# Editing an antibody Fv against a Microbacterium HTH protein

The target is an HTH cro/C1-type domain-containing protein from Microbacterium.

Target sequence: MNITEDAAAMQLLDPSTARRIRERSGLTQVRVAAELDVTPYTVQRWESGTSRPRGGMRLRYARLLASLNAAIPAE

Starting Fv, numbered sequentially along each chain: VH: EVQLVESGGALVQPGRSLRLSCAASGFTSSNGSMHWVRQAPGKGLEWVSGIDIGDDPIGYADSVKGRFTISRDNAKNSLYLQVNSLRAEDTALYYCVKIRFYYDEDSGLIYYPVYWGQGTLVTVSS VL: DIVMTQFPLSLPVTPGEPASISCRSSQSLVDDDDDIFLDWYLQKPGQSPQLLIYLVSNRASGVPDRFSGSGSGTDFTLKISRVEAEDVGVYYCMQSYEPPTFGQGTRLEIK

Backbone model:
């Protein structure tokens, strides 16, 4: 992804937005956690807003969400 | 060969402080979470605290909240625990634990490697 | 904190015989995706703990298939179909639904 795509992806890090994208993709928190090499409790905290990704993990999570969001059929 | 080596354990008086360290070596990345688990002599395991690859702690056991602070330095692949206001009940062998949790697309399976150090002993005695 | 309670605390076993260890949580370990956050560890004499089973029933890498886990909600069981001498040690259940807590441990010994 280029910097413009990365900036758009970063908008998806909002906890409720991230949760909705994952749920609409049919993926569990466990499966997302395994994709990112984090514990499932970490994904739970990100989606609830009690924690947030930092450093390089911010971009990794944002890019995953962007890929999932793009794969969800429009209604 | 992957390895976790703890240090900083000592014999100290109640109310004193220590800084525990764990050096991780042989890992190809700093991915995964790192944790402290302690075991009092002759007793069971107690999770103390954990931290993800970022700076944000996963949490603390109620018995140590407000007294202990976890941190990690991803560039040095190191984990730390600042232990303040030590009490006799903090006497334990403190293990460093590294947890990976990842999906392998070729096998279709999730892998959960858990690596433990040998521990560093903290003894709190008056 | 979620309290994890193990039974029995001491388990003498004849080699070649089965063994069963129970674990109960003070609240459900099931998340919104129906995943269940219960793991089992073994600490052999003089060693650091090692993961045996994760997410109730998945064997960790290198764990023999004589080890199996089952359960749901608040009640969980670790079974060893045929106990071998190398299985001696203390077995812990652990929940990872919240910040982790361990059971008290079950000491498995050869009669």
């Amino acid at each position: 992804m280029n910097i413009t795509e990365d900036a758009a992806a970063m908008q998806l890090l909002d906890p409720s937005t991230a949760r909705r994208i994952r749920e609409r993709s049919g993926l569990t928190q466990v499966r997302v956690a395994a994709e990112l090499d984090v514990t499932p409790y970490t994904v739970q905290r990100w989606e609830s807003g009690t924690s947030r990704p930092r450093g390089g993990m911010r971009l990794r999570y944002a890019r995953l969400l962007a890929s999932l969001n793009a794969a969800i059929p429009a209604e | 060969e992957v390895q976790l080596v703890e240090s900083g354990g000592a014999l100290v008086q109640p109310g004193r402080s220590l800084r525990l360290s764990c050096a991780a070596s042989g890992f190809t990345s700093s991915n995964g979470s790192m944790h402290w688990v302690r075991q009092a002599p002759g007793k069971g395991l107690e999770w103390v605290s954990g931290i993800d690859i970022g700076d944000d702690p996963i949490g603390y056991a109620d018995s140590v909240k407000g007294r202990f602070t976890i941190s990690r330095d991803n560039a040095k692949n190191s984990l730390y625990l600042q232990v303040n206001s030590l009490r006799a009940e903090d006497t334990a062998l403190y293990y460093c634990v590294k947890i990976r949790f990842y999906y392998d697309e070729d096998s279709g399976l999730i892998y959960y490697p858990v690596y433990w150090g040998q521990g560093t002993l903290v003894t709190v005695s008056s | 904190d979620i309290v994890m309670t193990q039974f029995p605390l001491s388990l003498p076993v004849t080699p070649g015989e089965p063994a069963s260890i129970s674990c109960r949580s003070s609240q459900s370990l099931v998340d919104d995706d129906d995943d269940i956050f219960l793991d089992w560890y073994l600490q052999k004499p003089g060693q650091s703990p090692q993961l045996l089973i994760y997410l109730v029933s998945n064997r960790a890498s290198g764990v023999p298939d004589r080890f199996s886990g089952s359960g749901s909600g608040t009640d969980f069981t670790l079974k060893i179909s045929r106990v071998e001498a190398e299985d001696v040690g203390v077995y812990y259940c652990m929940q990872s639904y919240e910040p982790p807590t361990f059971g008290q441990g079950t000491r498995l010994e050869i009669k």

Every structure and change in binding here is computed, not measured.

## VH N31->K, G54->D, F101->W and VL D31->N

VH N31 rests on target D37, while VH G54 and VL D31 hardly reach the target. VH F101 covers target V30, A33, A34, V38 and P40. Is this variant predicted to bind more strongly than the start, or more weakly?

More strongly, and it becomes the current lead. VH W101 keeps V30, A34, P40 and a backbone hydrogen bond to D37, and VH D54 meets target M57. An indole plausibly suits that nonpolar patch, but no edit can claim sole credit.

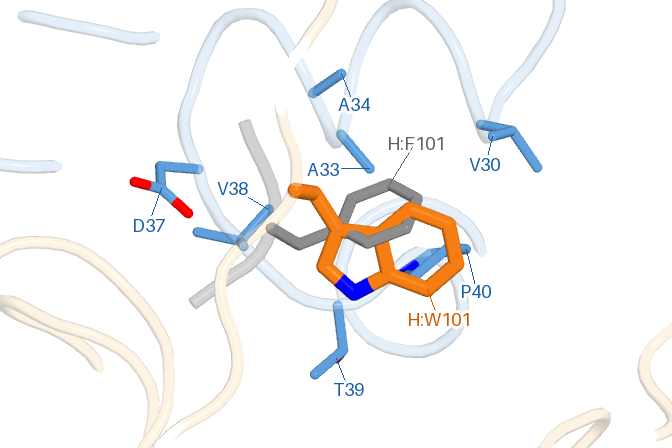
VH F101->W beside target V30, A34 and P40, with the old side chain gray, the new one orange and target residues blue. Dashes in these pictures mark polar contacts in a single prediction; only those that persist from model to model count as bonds in the text.

## VH S33->G, Y103->L and VL D35->V

VH S33 grazes target D37 and T39, VH Y103 lies against R31, and VL D35 against V30. Do these edits reduce predicted affinity?

Yes, sharply. VH G33 loses touch, while both other positions keep their partners. The contacts hardly explain so large a drop.

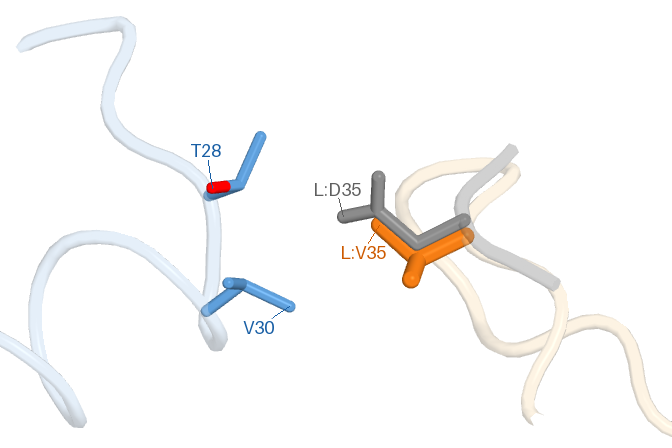
VL D35->V beside target T28 and V30.

## VH D52->L and VL D33->H, Y97->I, E98->M

VH D52 hydrogen-bonds to target T39 and T42, and VL D33 forms a salt bridge with R22. VL Y97 and E98 skim target Y41. Does this make the Fv a weaker binder?

Yes, far weaker in the prediction, which finds no reliable pose. Leucine cannot replace a carboxylate's hydrogen bonds, and histidine is a poor partner for arginine, so either loss could matter.

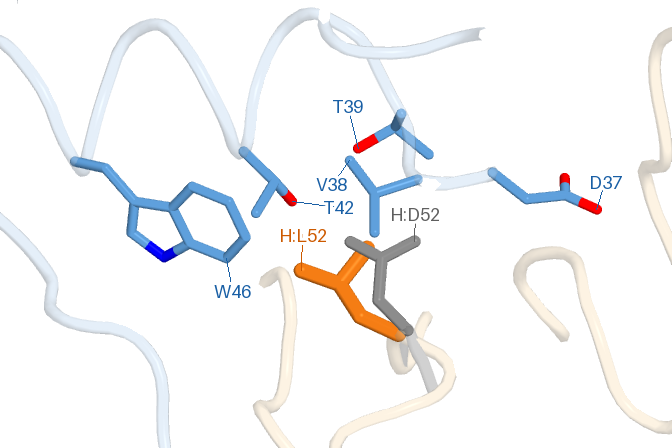
VH D52->L near target T39 and T42, laid onto the earlier design's pose.

## VH K31->F, G32->Y, D55->S, R100->Q

VH K31, G32 and R100 gather at target D37, with R100 forming a salt bridge. VH D55 touches target W46. Where does this variant stand against the current lead?

Far behind in predicted binding, with no trustworthy placement. Removing two positive charges near D37 while adding two bulky rings is a likely cause.

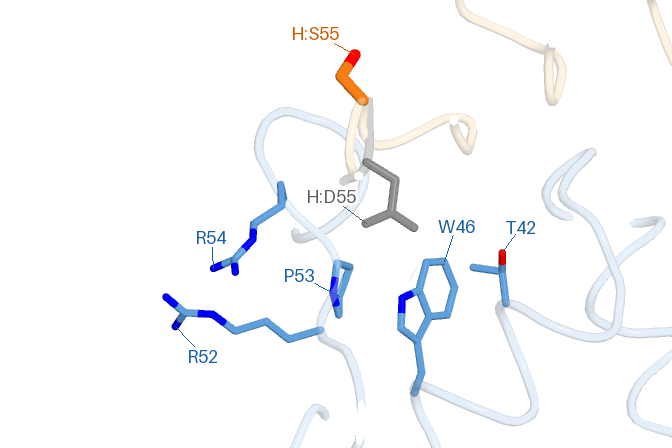
VH D55->S near target W46 and R54, laid onto the earlier design's pose.

## VH I58->S

VH I58 sits against target T39 and Y41. Is serine a favourable change?

It is about neutral in the model, so isoleucine stays. VH S58 still touches Y41, and VH D55 gains a hydrogen bond to target S51. A large nonpolar side chain seems optional here.

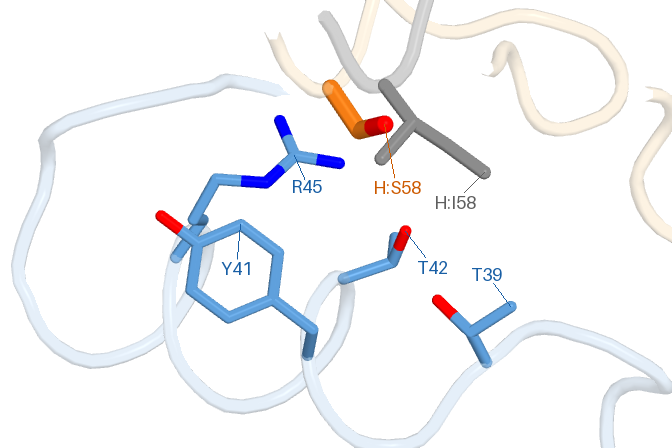
VH I58->S beside target T39 and Y41.

## VL D35->F

VL D35 leans on target V30. Does phenylalanine give a stronger binder or a weaker one?

A much weaker one, as computed, although the ring touches both V30 and T28. Extra contact does not guarantee a gain. Perhaps aspartate's charge suits this arginine-rich target, or it supports its own loop's shape.

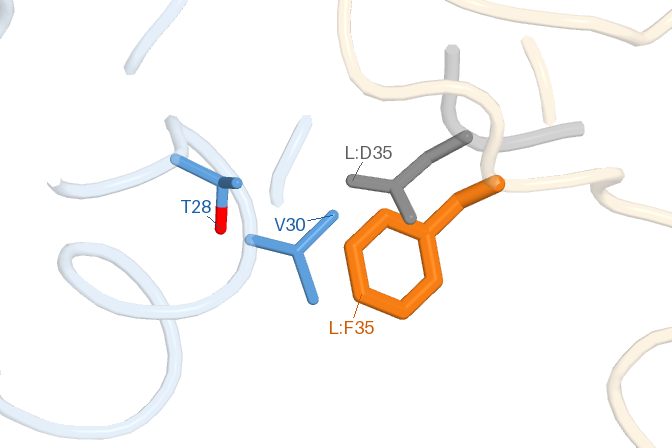
VL D35->F beside target T28 and V30.

## VH D52->E, D56->E and VL P99->L

VH D52 bonds to target T39 and T42, VH D56 pairs with R54, and VL P99 touches Y41. Do these edits lower affinity?

No, predicted affinity rises, and this becomes the current lead. All those interactions survive, and VH E52 also presses against T39. Longer acids may reach their partners more comfortably, though VL L99 could contribute too.

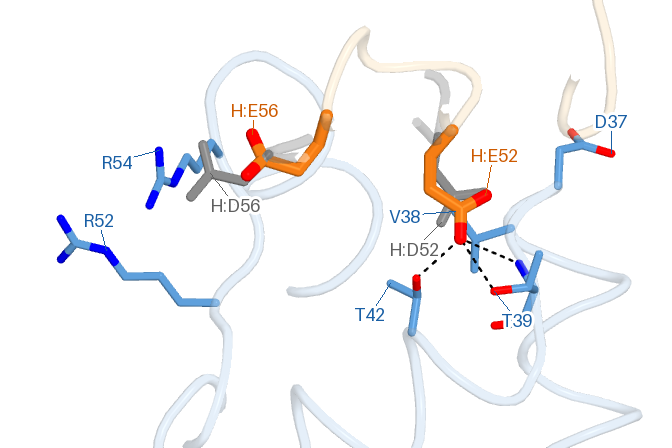
VH D52->E and D56->E near target T39, T42 and R54.

## VH Y112->K

VH Y112, in CDR-H3, makes no lasting contact with the target. Does lysine weaken binding?

No, it strengthens modelled binding and is carried forward. The lysine makes no steady contact either, but VH I110 now reaches target A34. The effect may be indirect, through the loop's conformation.

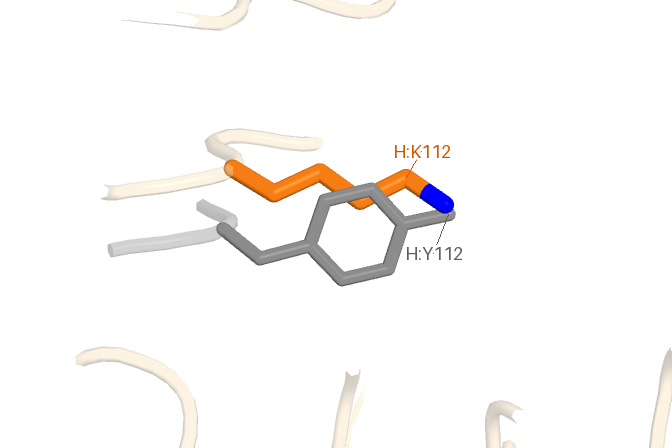
VH Y112->K, with no target residue close enough to draw.

## VH D54->R, I58->V and VL L99->Y

VH D54 lies against target R54 and M57, while VH I58 and VL L99 touch Y41. How does this variant compare with the current lead?

It is predicted to fall far behind. The new arginine sits near target R60, suggesting repulsion, and VH W101 loses its backbone bond to D37. Both other positions keep Y41.

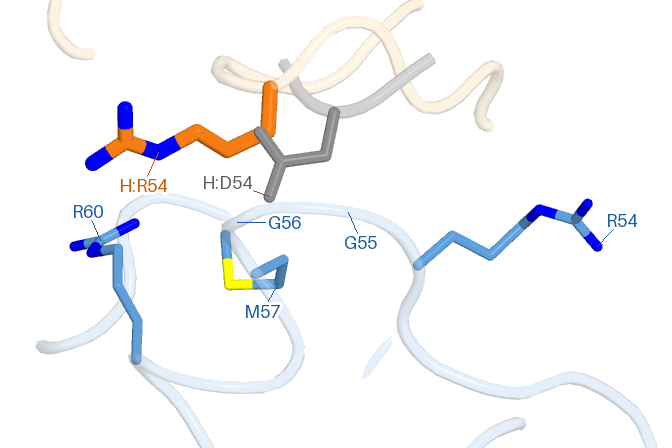
VH D54->R near target R54, M57 and R60.

## VH E52->F, D54->N, Y102->I and VL D33->Q

VH E52 bonds to target T39 and T42, VH D54 touches R54 and M57, and VH Y102 brushes A34. VL D33 pairs with target R22. Are these changes favourable?

No, the model finds them strongly unfavourable. VH F52 loses the threonine hydrogen bonds, VH N54 barely reaches the target, and VL Q33 gives up the salt bridge. Losing these acids probably costs more than the replacements' packing returns.

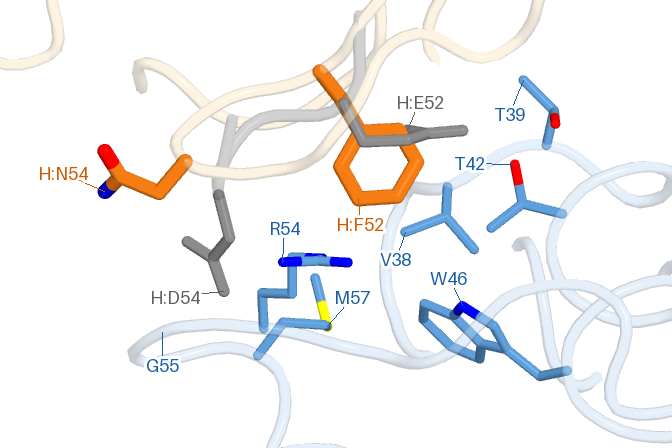
VH E52->F and D54->N near target T39, T42, R54 and M57.

## VH E52->Q, D54->P, D55->G

VH E52 holds target T39 and T42, while VH D54 and, faintly, D55 touch target R54. Is the resulting binder stronger or weaker?

Far weaker, by prediction. VH Q52 bonds to the backbone of target D37 instead, the other two positions lose contact, and VH R100 loses its salt bridge. Even a similarly sized amide may be unable to stand in for glutamate, although proline and glycine could also reshape the loop.

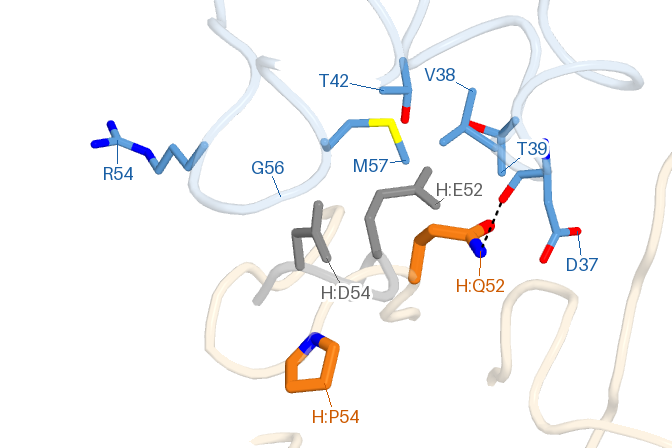
VH E52->Q and D54->P near target D37, T39, T42 and R54.

## VH K31->R, G32->D, Y102->N, Y103->L

VH K31 and G32 just reach target D37, VH Y102 grazes A34, and VH Y103 rests on R31. Do these edits cut affinity?

Yes, computed affinity drops steeply. VH D32 brings negative charge beside target D37, and VH R31 brings positive charge near target R60. Repulsion may explain why VH W101 loses its bond to D37.

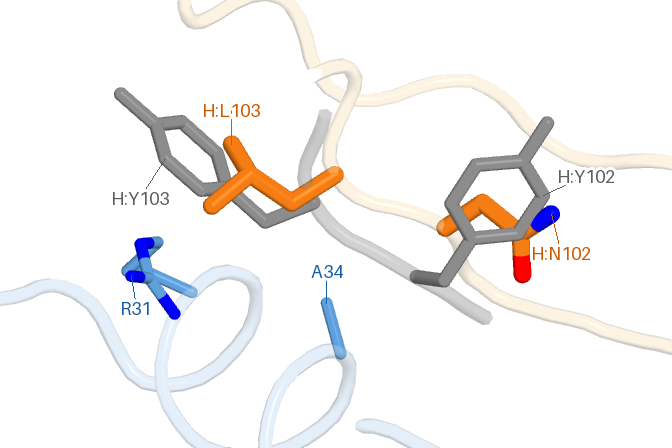
VH Y103->L and Y102->N beside target R31 and A34.

## VH S33->E and VL E98->D, L99->D

VH S33 lightly touches target D37 and T39, and VL E98 and L99 lie against Y41. Does this variant bind more weakly?

Yes, much more weakly in the model, despite new hydrogen bonds from VH E33 to T39 and T42 and from both aspartates to Y41. VH E33 may crowd VH E52, which uses the same threonines, and the aspartates trade away packing on the tyrosine.

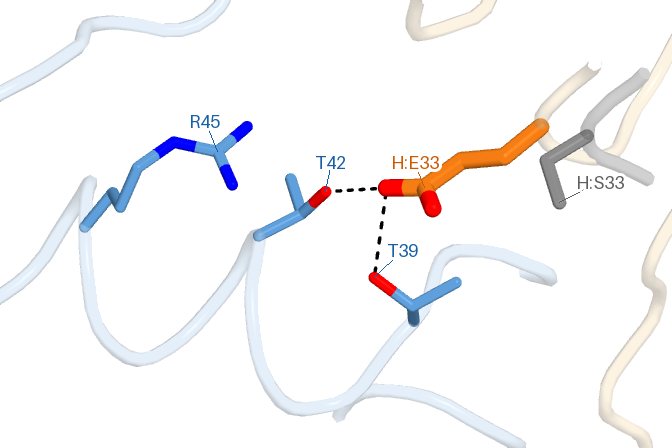
VH S33->E beside target T39 and T42.

## VH S33->N and VL D33->G, S96->I, L99->F

VH S33 skims target D37 and T39. VL D33 engages target R22, T28 and Q29, while VL L99 and, marginally, S96 meet Y41. Where does this variant rank against the current lead?

Far behind for predicted binding. VL G33 makes no steady contact, and VH R100 no longer pairs with target D37. Two lost salt bridges probably outweigh VH N33's new contact with T39.

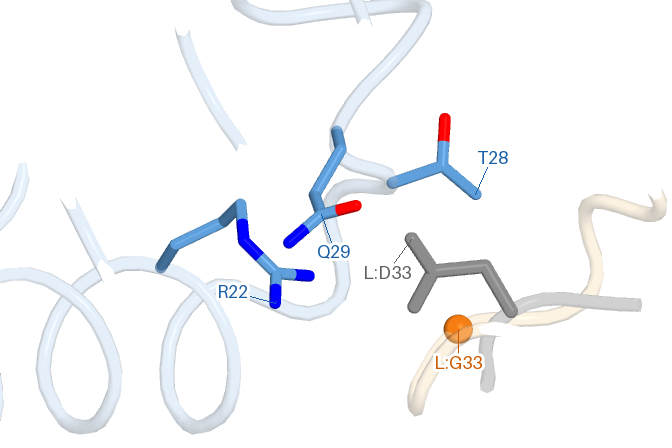
VL D33->G near target R22, T28 and Q29.

## VH E56->D and VL D33->T, D35->K

VH E56 hydrogen-bonds to target S51 and lies along R54. VL D33 pairs with target R22, and VL D35 touches V30. Do these edits favour binding?

No, they are predicted to hurt it badly. The shorter VH D56 loses contact, VL T33 drops the salt bridge, and VL K35 shifts to T28. Aspartate at VH 56 did reach R54 in the starting design, so the VL charge changes are the likelier cause.

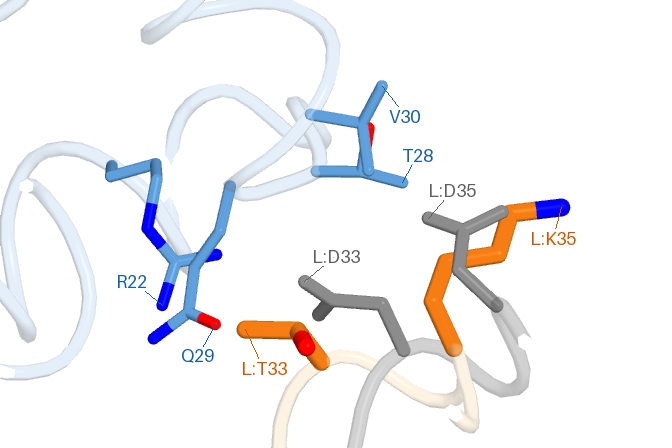
VL D33->T and D35->K near target R22, T28, Q29 and V30.

## The best design

The VH Y112->K variant is best overall, with a confidently modelled interface and far better predicted binding than the start. It also carries VH N31->K, D52->E, G54->D, D56->E and F101->W, plus VL D31->N and P99->L.

Final sequence: VH: EVQLVESGGALVQPGRSLRLSCAASGFTSSKGSMHWVRQAPGKGLEWVSGIEIDDEPIGYADSVKGRFTISRDNAKNSLYLQVNSLRAEDTALYYCVKIRWYYDEDSGLIYKPVYWGQGTLVTVSS VL: DIVMTQFPLSLPVTPGEPASISCRSSQSLVNDDDDIFLDWYLQKPGQSPQLLIYLVSNRASGVPDRFSGSGSGTDFTLKISRVEAEDVGVYYCMQSYELPTFGQGTRLEIK

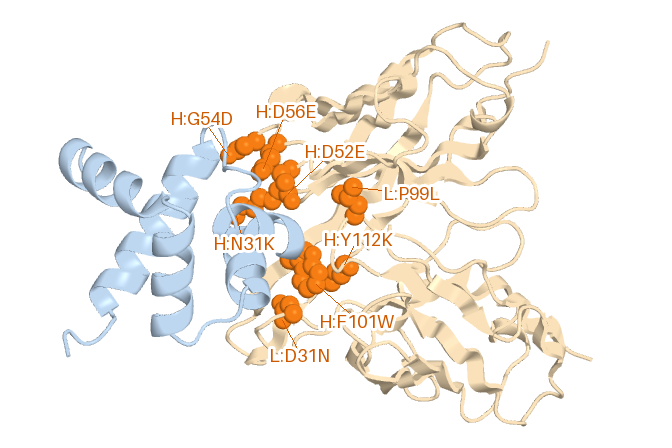
The final complex, with the target pale blue, the binder pale orange and side chains that differ from the start as orange spheres.

## What this target wants

The predictions favor nonpolar side chains on the target's V30, A34 and P40 patch, supplied by VH W101, VH I110 and VL F37, with VH Y103 against target R31.

Around that patch, they favor matched polar partners: an acid at VH 52 for target T39 and T42, acids at VH 54 and 56 near target R54, VL D33 for R22, and VH R100 for D37. Target Y41 takes packing from VL E98, VL L99 and VH 58, where serine does about as well as isoleucine. Lysine is preferred over tyrosine at VH 112, away from direct contact.

Avoid stripping the interface acids, adding positive charge near target R60, or placing acids at VH 32 or 33. Most of these warnings come from combined edits. The clearest single one is against phenylalanine at VL 35, where the predictions favor keeping aspartate.